Researcher: An arginine on a helix of the target, acylphosphatase-2, faces the polar side of a 90-residue minibinder.

The target sequence is: MSALTKASGSLKSVDYEVFGRVQGVCFRMYTEEEARKLGVVGWVKNTSQGTVTGQVQGPEDKVNAMKSWLSKVGSPSSRIDRTKFSNEKEISKLDFSGFSTRY

The binder starts as: QPLRIYELIKERLKNSPEHVRQDFVDAAGHIQILYNRMGGDSEEKKKFLKVAEFTLKKAKEFAEDLPEKDKKIARNSAKFILRKVKRGLQ

Modelled complex:
């Protein structure tokens, strides 16, 4: 059952902020697609400082894969200069039902 | 000639709702960068056009939950960008 499938390992939550040429390049659109592919939940938004920020939650291995994508890959047109992660912690349940773009 | 759709969309949508503005500014910027990178042969142009069309389709989908007036802005923005893209490929 996909909605009740337990991943190996624990559930994790992490906040992120991505610096670089990350606005005006569909970063959020590609973030949603990658999150969908990995099966992680959370949200992504642009900031007034020109960065992209959000939260990601899911099985630890999938969250780690998403962190790698947010640090090394991004959208095809983007340039990631660095990515900051914060508030990384184990959680007992997901706080979101999907992955969404905020404004 | 270089596409200038990023600056055109930013101006066109400067007073539009944030959802539509951000998503179509994103789409235009992305498409402009890809256009500038592509090769000049007909197969590369076909691949680029498919990516541009897909990008605009996704941006319109993000507007599906908005009021009809905002969905109209999204449809018109997609048409505007696509028209500029096709002209640039000629």
């Amino acid at each position: 059952m996909s909605a009740l499938t337990k991943a190996s390992g624990s559930l994790k939550s992490v906040d992120y902020e991505v610096f670089g040429r990350v606005q005006g390049v569909c970063f959020r659109m590609y973030t949603e697609e990658e999150a969908r592919k990995l099966g992680v939940v959370g949200w992504v938004k642009n900031t007034s400082q020109g960065t992209v920020t959000g939260q990601v939650q899911g099985p630890e291995d999938k969250v780690n894969a998403m962190k790698s994508w947010l640090s090394k890959v991004g959208s095809p047109s983007s340039r990631i200069d660095r990515t900051k992660f914060s508030n990384e912690k184990e959680i007992s349940k997901l706080d979101f039902s999907g992955f969404s773009t905020r404004y | 000639q270089p596409l200038r759709i990023y600056e055109l969309i930013k101006e066109r949508l400067k007073n539009s709702p944030e959802h539509v503005r951000q998503d179509f500014v994103d789409a235009a910027g992305h498409i402009q960068i890809l256009y500038n990178r592509m090769g000049g042969d007909s197969e590369e142009k076909k691949k680029f056009l498919k990516v541009a069309e897909f990008t605009l389709k996704k941006a319109k989908e993000f507007a599906e939950d908005l009021p009809e007036k905002d969905k109209k802005i999204a449809r018109n923005s997609a048409k505007f960008i696509l028209r500029k893209v096709k002209r640039g490929l000629q």

How do they meet?

Modeller: That arginine, R28, contacts binder Q22, D23 and D26 on helix 2. The same helix runs along the target's loops, while helix 3 reaches target M29 and E32. Structures and outcomes here are computed, not measured, with each mutation's effect inferred from how the predicted interface scores.

Researcher: The first trial pairs Q22E with K58M. Binder Q22 hydrogen-bonds to target R28 and touches Y103, while K58 lies against target M29.

Modeller: The pair is predicted to weaken binding greatly. E22 forms a salt bridge with R28, but binder D23 loses its own, M58 leaves the target, and the pose shifts. The neighbouring acids may compete, though either mutation could be responsible. The starting sequence remains the working design.

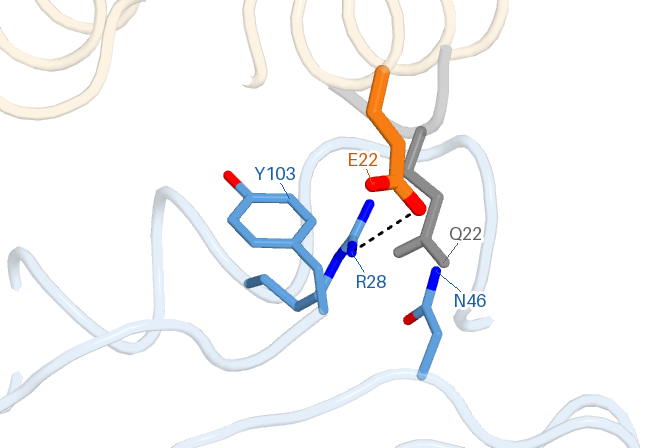
Q22E near target R28, N46 and Y103, with the old side chain gray, the new one orange and target residues blue. Each close-up shows one of several predicted models, with close polar atoms joined by dashes; only those that persist from model to model count as bonds in the text.

Researcher: What about R37Y? Binder R37, on helix 2, hydrogen-bonds to the backbone of target P76 but sits near the like-charged R21.

Modeller: It is inferior by the score. Tyrosine makes no lasting contact, so the backbone bond probably outweighs the repulsion.

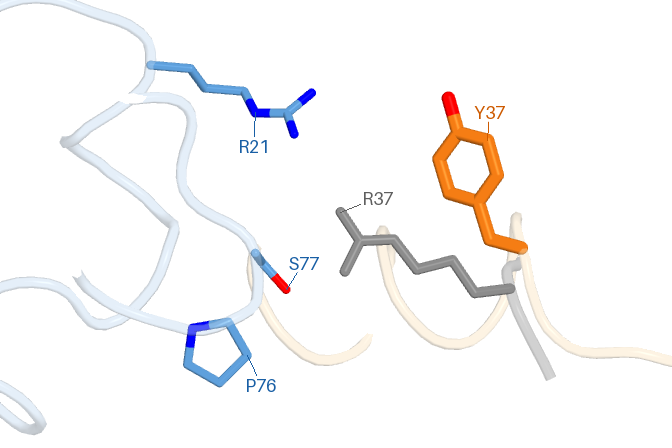
R37Y beside target R21, P76 and S77.

Researcher: And E18Q with F62N? Binder E18 grazes target Y103, and F62, on helix 3, rests against target E32.

Modeller: The modelled interface deteriorates sharply, with no reliable placement for the binder. Asparagine may be too short to replace the ring, but the effects cannot be separated.

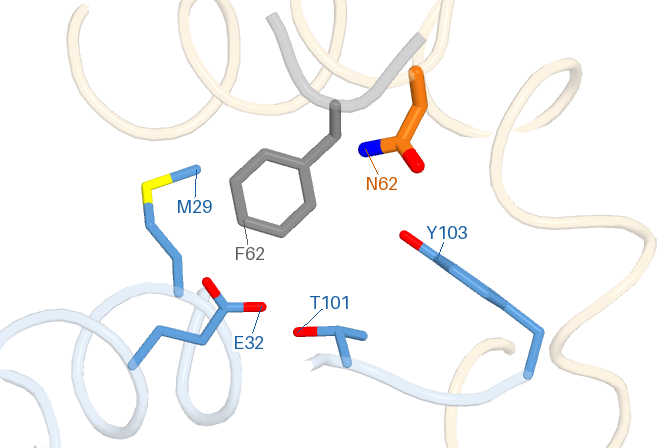
F62N, laid onto the working design's pose, with target M29, E32, T101 and Y103.

Researcher: Take Y6K and D26P. Binder Y6, on helix 1, brushes target G24. D26 bonds to the G24 backbone, touches C26 and forms a salt bridge with R28.

Modeller: Together they are expected to hurt badly, and the pose becomes uncertain. Proline removes the charge and tends to disrupt helices, though Y6K may contribute.

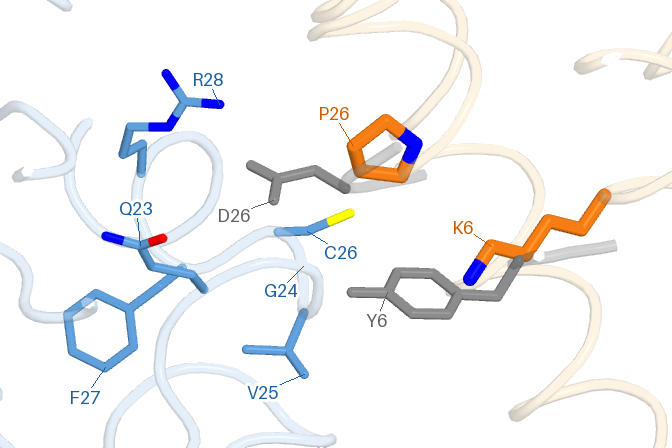
D26P and Y6K by the target stretch from Q23 to R28.

Researcher: What does D26E do alone, at that same aspartate?

Modeller: It too is far inferior by the score, with no dependable pose. Since the charge is unchanged, aspartate's shorter reach probably matters for meeting both the target's loop backbone and R28.

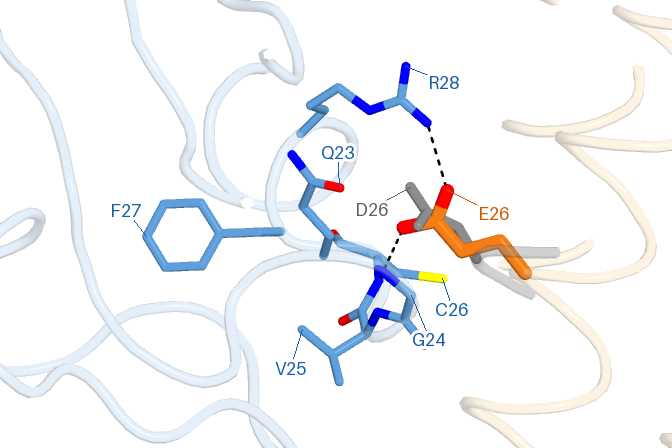
D26E by target Q23, G24, V25, C26, F27 and R28.

Researcher: How about L34N? Binder L34, on helix 2, only skims target S77.

Modeller: This is predicted to weaken binding. N34 gains a hydrogen bond to S77, but binder H30 loses its packing there and R37 its bond to target P76. The new bond seems to come at its neighbours' expense.

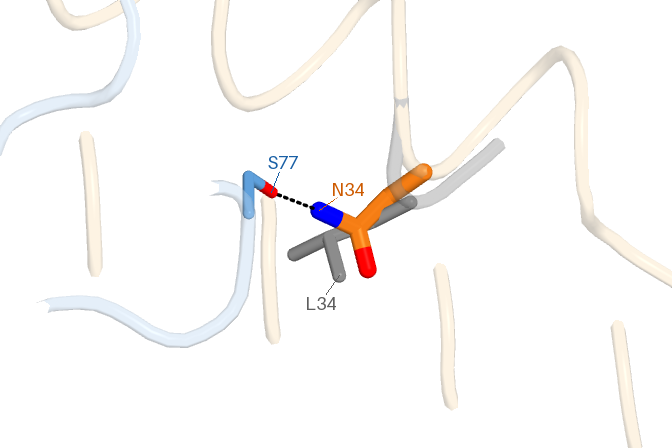
L34N next to target S77.

Researcher: Consider E7N with H19Y. Binder E7 has no regular target contact, while H19, on helix 2, leans on target Y103.

Modeller: The modelled interface deteriorates severely, and the binder's position is unclear. Tyrosine may fit poorly against Y103, or E7 may support the binder's fold.

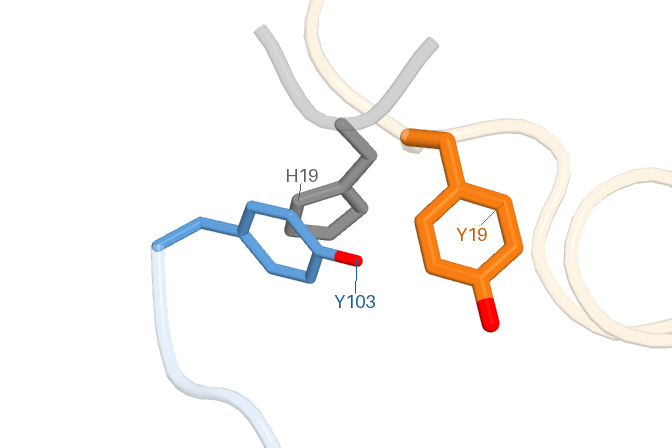
H19Y next to target Y103.

Researcher: And I33V? Binder I33, on helix 2, touches target R21 and S77.

Modeller: It is expected to hurt. Valine keeps S77 but falls short of R21, suggesting that it fills this space less well.

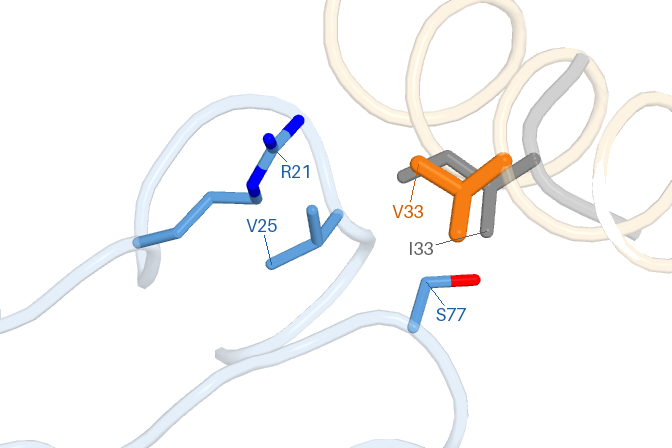
I33V with target R21, V25 and S77.

Researcher: What of F62R, where the binder's ring meets target E32?

Modeller: The modelled interface improves, and this becomes the working design. R62 forms a salt bridge with E32, hydrogen-bonds to target T101 and Y103, and lies along M29. A long, positive side chain apparently suits this acidic, polar patch. Binder H30 and L34 also gain loop contacts, although Q22, D23 and D26 each give up an interaction.

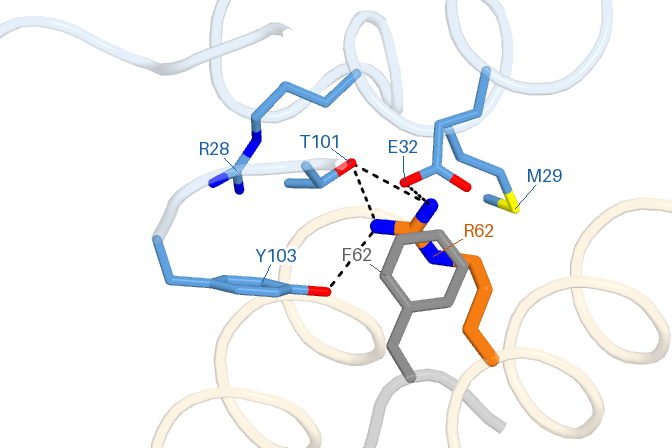
F62R among target R28, M29, E32, T101 and Y103.

Researcher: Now Q22K with R62M. Binder Q22 still bonds to target R28, and R62 has the contacts you just described.

Modeller: They are predicted to weaken binding substantially, leaving no trustworthy pose. Lysine would put a positive charge beside R28, and methionine cannot reproduce arginine's polar bonds. Either could explain it.

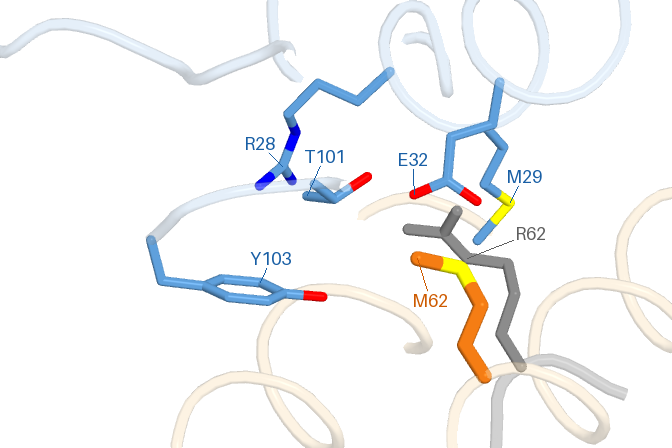
R62M among target R28, M29, E32, T101 and Y103.

Researcher: And H19Y with T55Y? Binder H19 touches target Y103, and T55, on helix 3, hydrogen-bonds to target Y30.

Modeller: The result is far inferior by the score, with the docking unresolved. Tyrosine at 55 may crowd Y30. H19Y has now appeared in two poor pairs, which makes it suspect without isolating it.

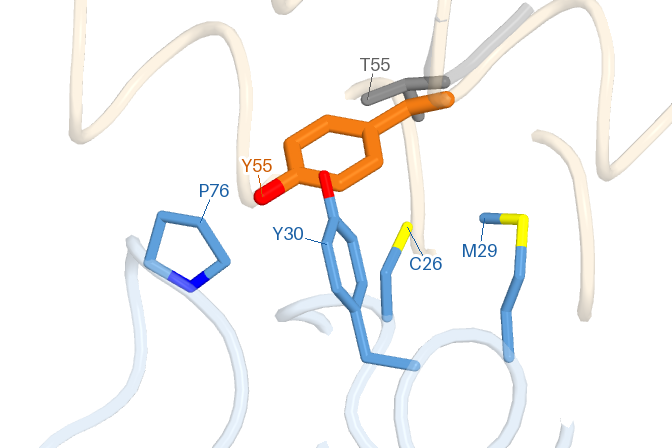
T55Y, laid onto the working design's pose, with target C26, M29, Y30 and P76.

Researcher: How do D23T and R37M fare? Binder D23 touches and hydrogen-bonds to target Y103, and R37 bonds to the target's P76 backbone.

Modeller: They are expected to hurt considerably, and no convincing complex emerges. Methionine cannot donate that hydrogen bond and threonine may miss Y103, possibly loosening both ends of helix 2.

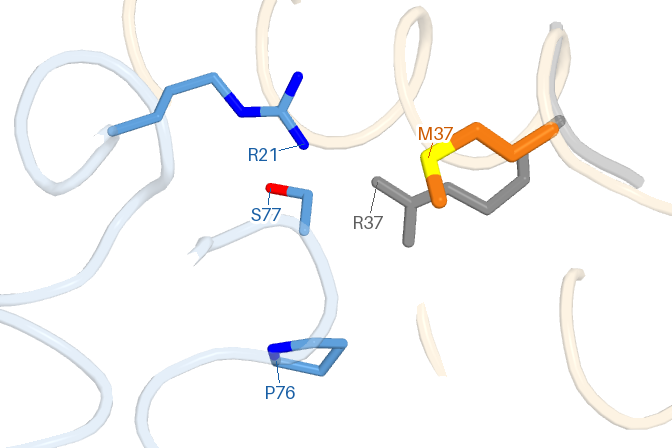
R37M beside target R21, P76 and S77.

Researcher: Take I33F with A59I. Binder I33 meets target R21 and S77, while A59, on helix 3, just reaches target M29.

Modeller: The modelled interface deteriorates markedly. F33 keeps both partners and I59 sits against M29, but binder H30 loses target Y30, and L34 loses P76. Added bulk at either position may disturb the fit.

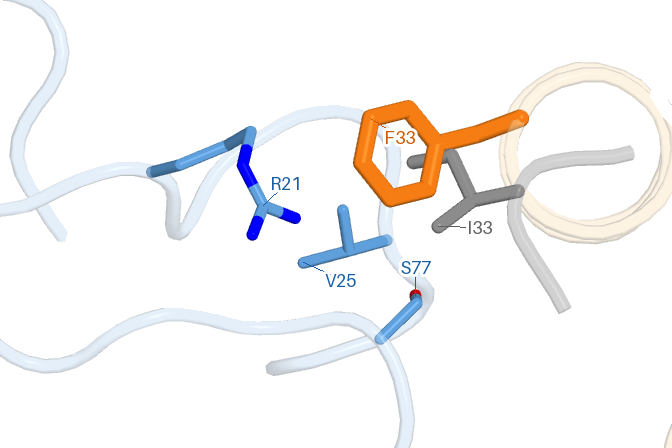
I33F with target R21, V25 and S77.

Researcher: What about H19R and G88A? Binder H19 rests on target Y103, and G88, on helix 4, is away from the interface.

Modeller: The pair is predicted to strengthen binding and joins the working design. R19 still touches Y103, A88 makes no contact, and binder H30 and T55 lose hydrogen bonds to target Y30. Those contacts don't explain the gain. Arginine may lie well across the ring, or alanine may steady its helix.

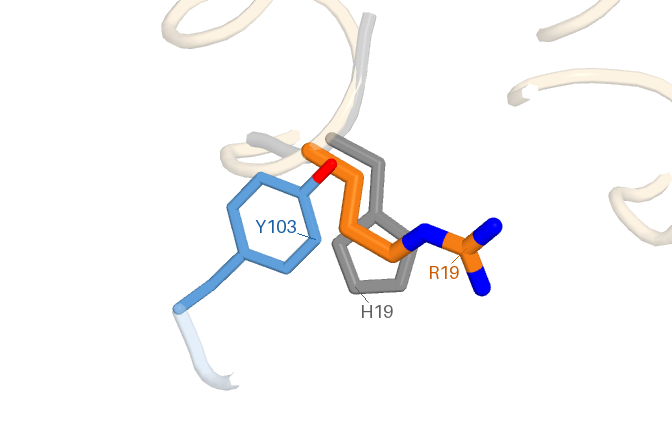
H19R next to target Y103.

Researcher: And Q32E with F54L? Binder Q32, on helix 2, has no steady partner on the target, while F54, on helix 3, touches target Y30.

Modeller: This is superior by the score, so both are carried forward. Neither new residue holds a target contact, and binder K58 loses a salt bridge with target E33. The contacts leave the improvement unexplained.

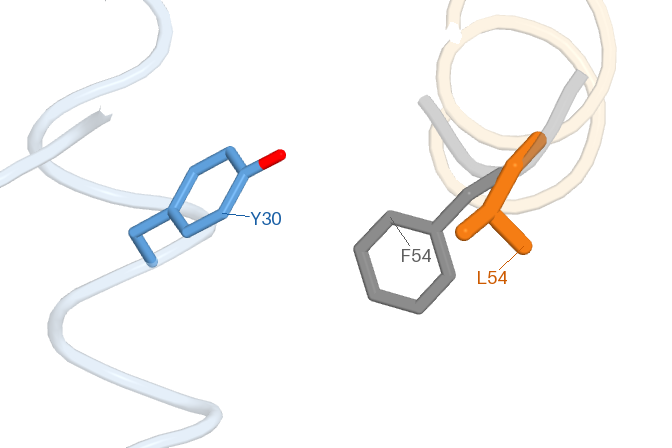
F54L next to target Y30.

Researcher: How about Q22Y with D23M? Binder Q22 bonds to target R28, D23 bonds to target Y103, and both lie against that ring.

Modeller: They are expected to hurt greatly, and the binder has no settled placement. Larger, greasier side chains probably disrupt this polar network, though their individual effects are unknown.

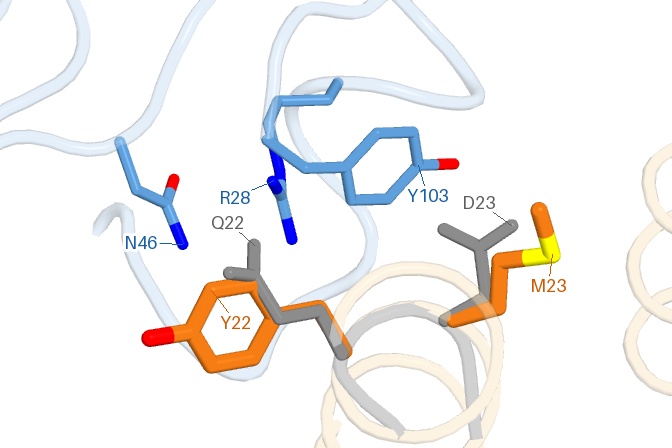
Q22Y and D23M, laid onto the working design's pose, with target R28, N46 and Y103.

Researcher: Which design is best overall?

Modeller: The one carrying H19R, Q32E, F54L, F62R and G88A. It is far superior to the start by the score, and its predicted interface is confident.

Its sequence is: QPLRIYELIKERLKNSPERVRQDFVDAAGHIEILYNRMGGDSEEKKKFLKVAELTLKKAKERAEDLPEKDKKIARNSAKFILRKVKRALQ

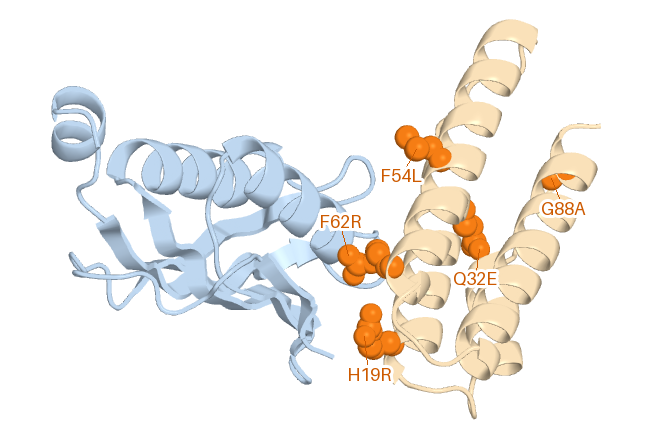
The final complex, with the target pale blue, the binder pale orange and side chains that differ from the start as orange spheres.

Researcher: What does this target want from a binder?

Modeller: The predictions favor a largely polar helix 2. Aspartate at binder position 26 spans target R28 and the G24 backbone, while Q22 and D23 bond to target R28 and Y103, with R19 against that ring. Binder H30 nestles among target V25, C26, Y30, P76 and S77, although no trial changes it. Medium-sized hydrophobic residues at 33 and 34 cover target S77, and arginine at 37 reaches the P76 backbone. On helix 3, K58 lies along target M29, and arginine at 62, the only gain traced to a single mutation, links target E32, T101 and Y103.

The predictions argue against lengthening binder D26, shrinking I33, or putting asparagine at 34 or tyrosine at 37. Less certainly, since the evidence comes from pairs, they disfavor replacing Q22 or D23, tyrosine at 19, and extra bulk at 33, 55 or 59.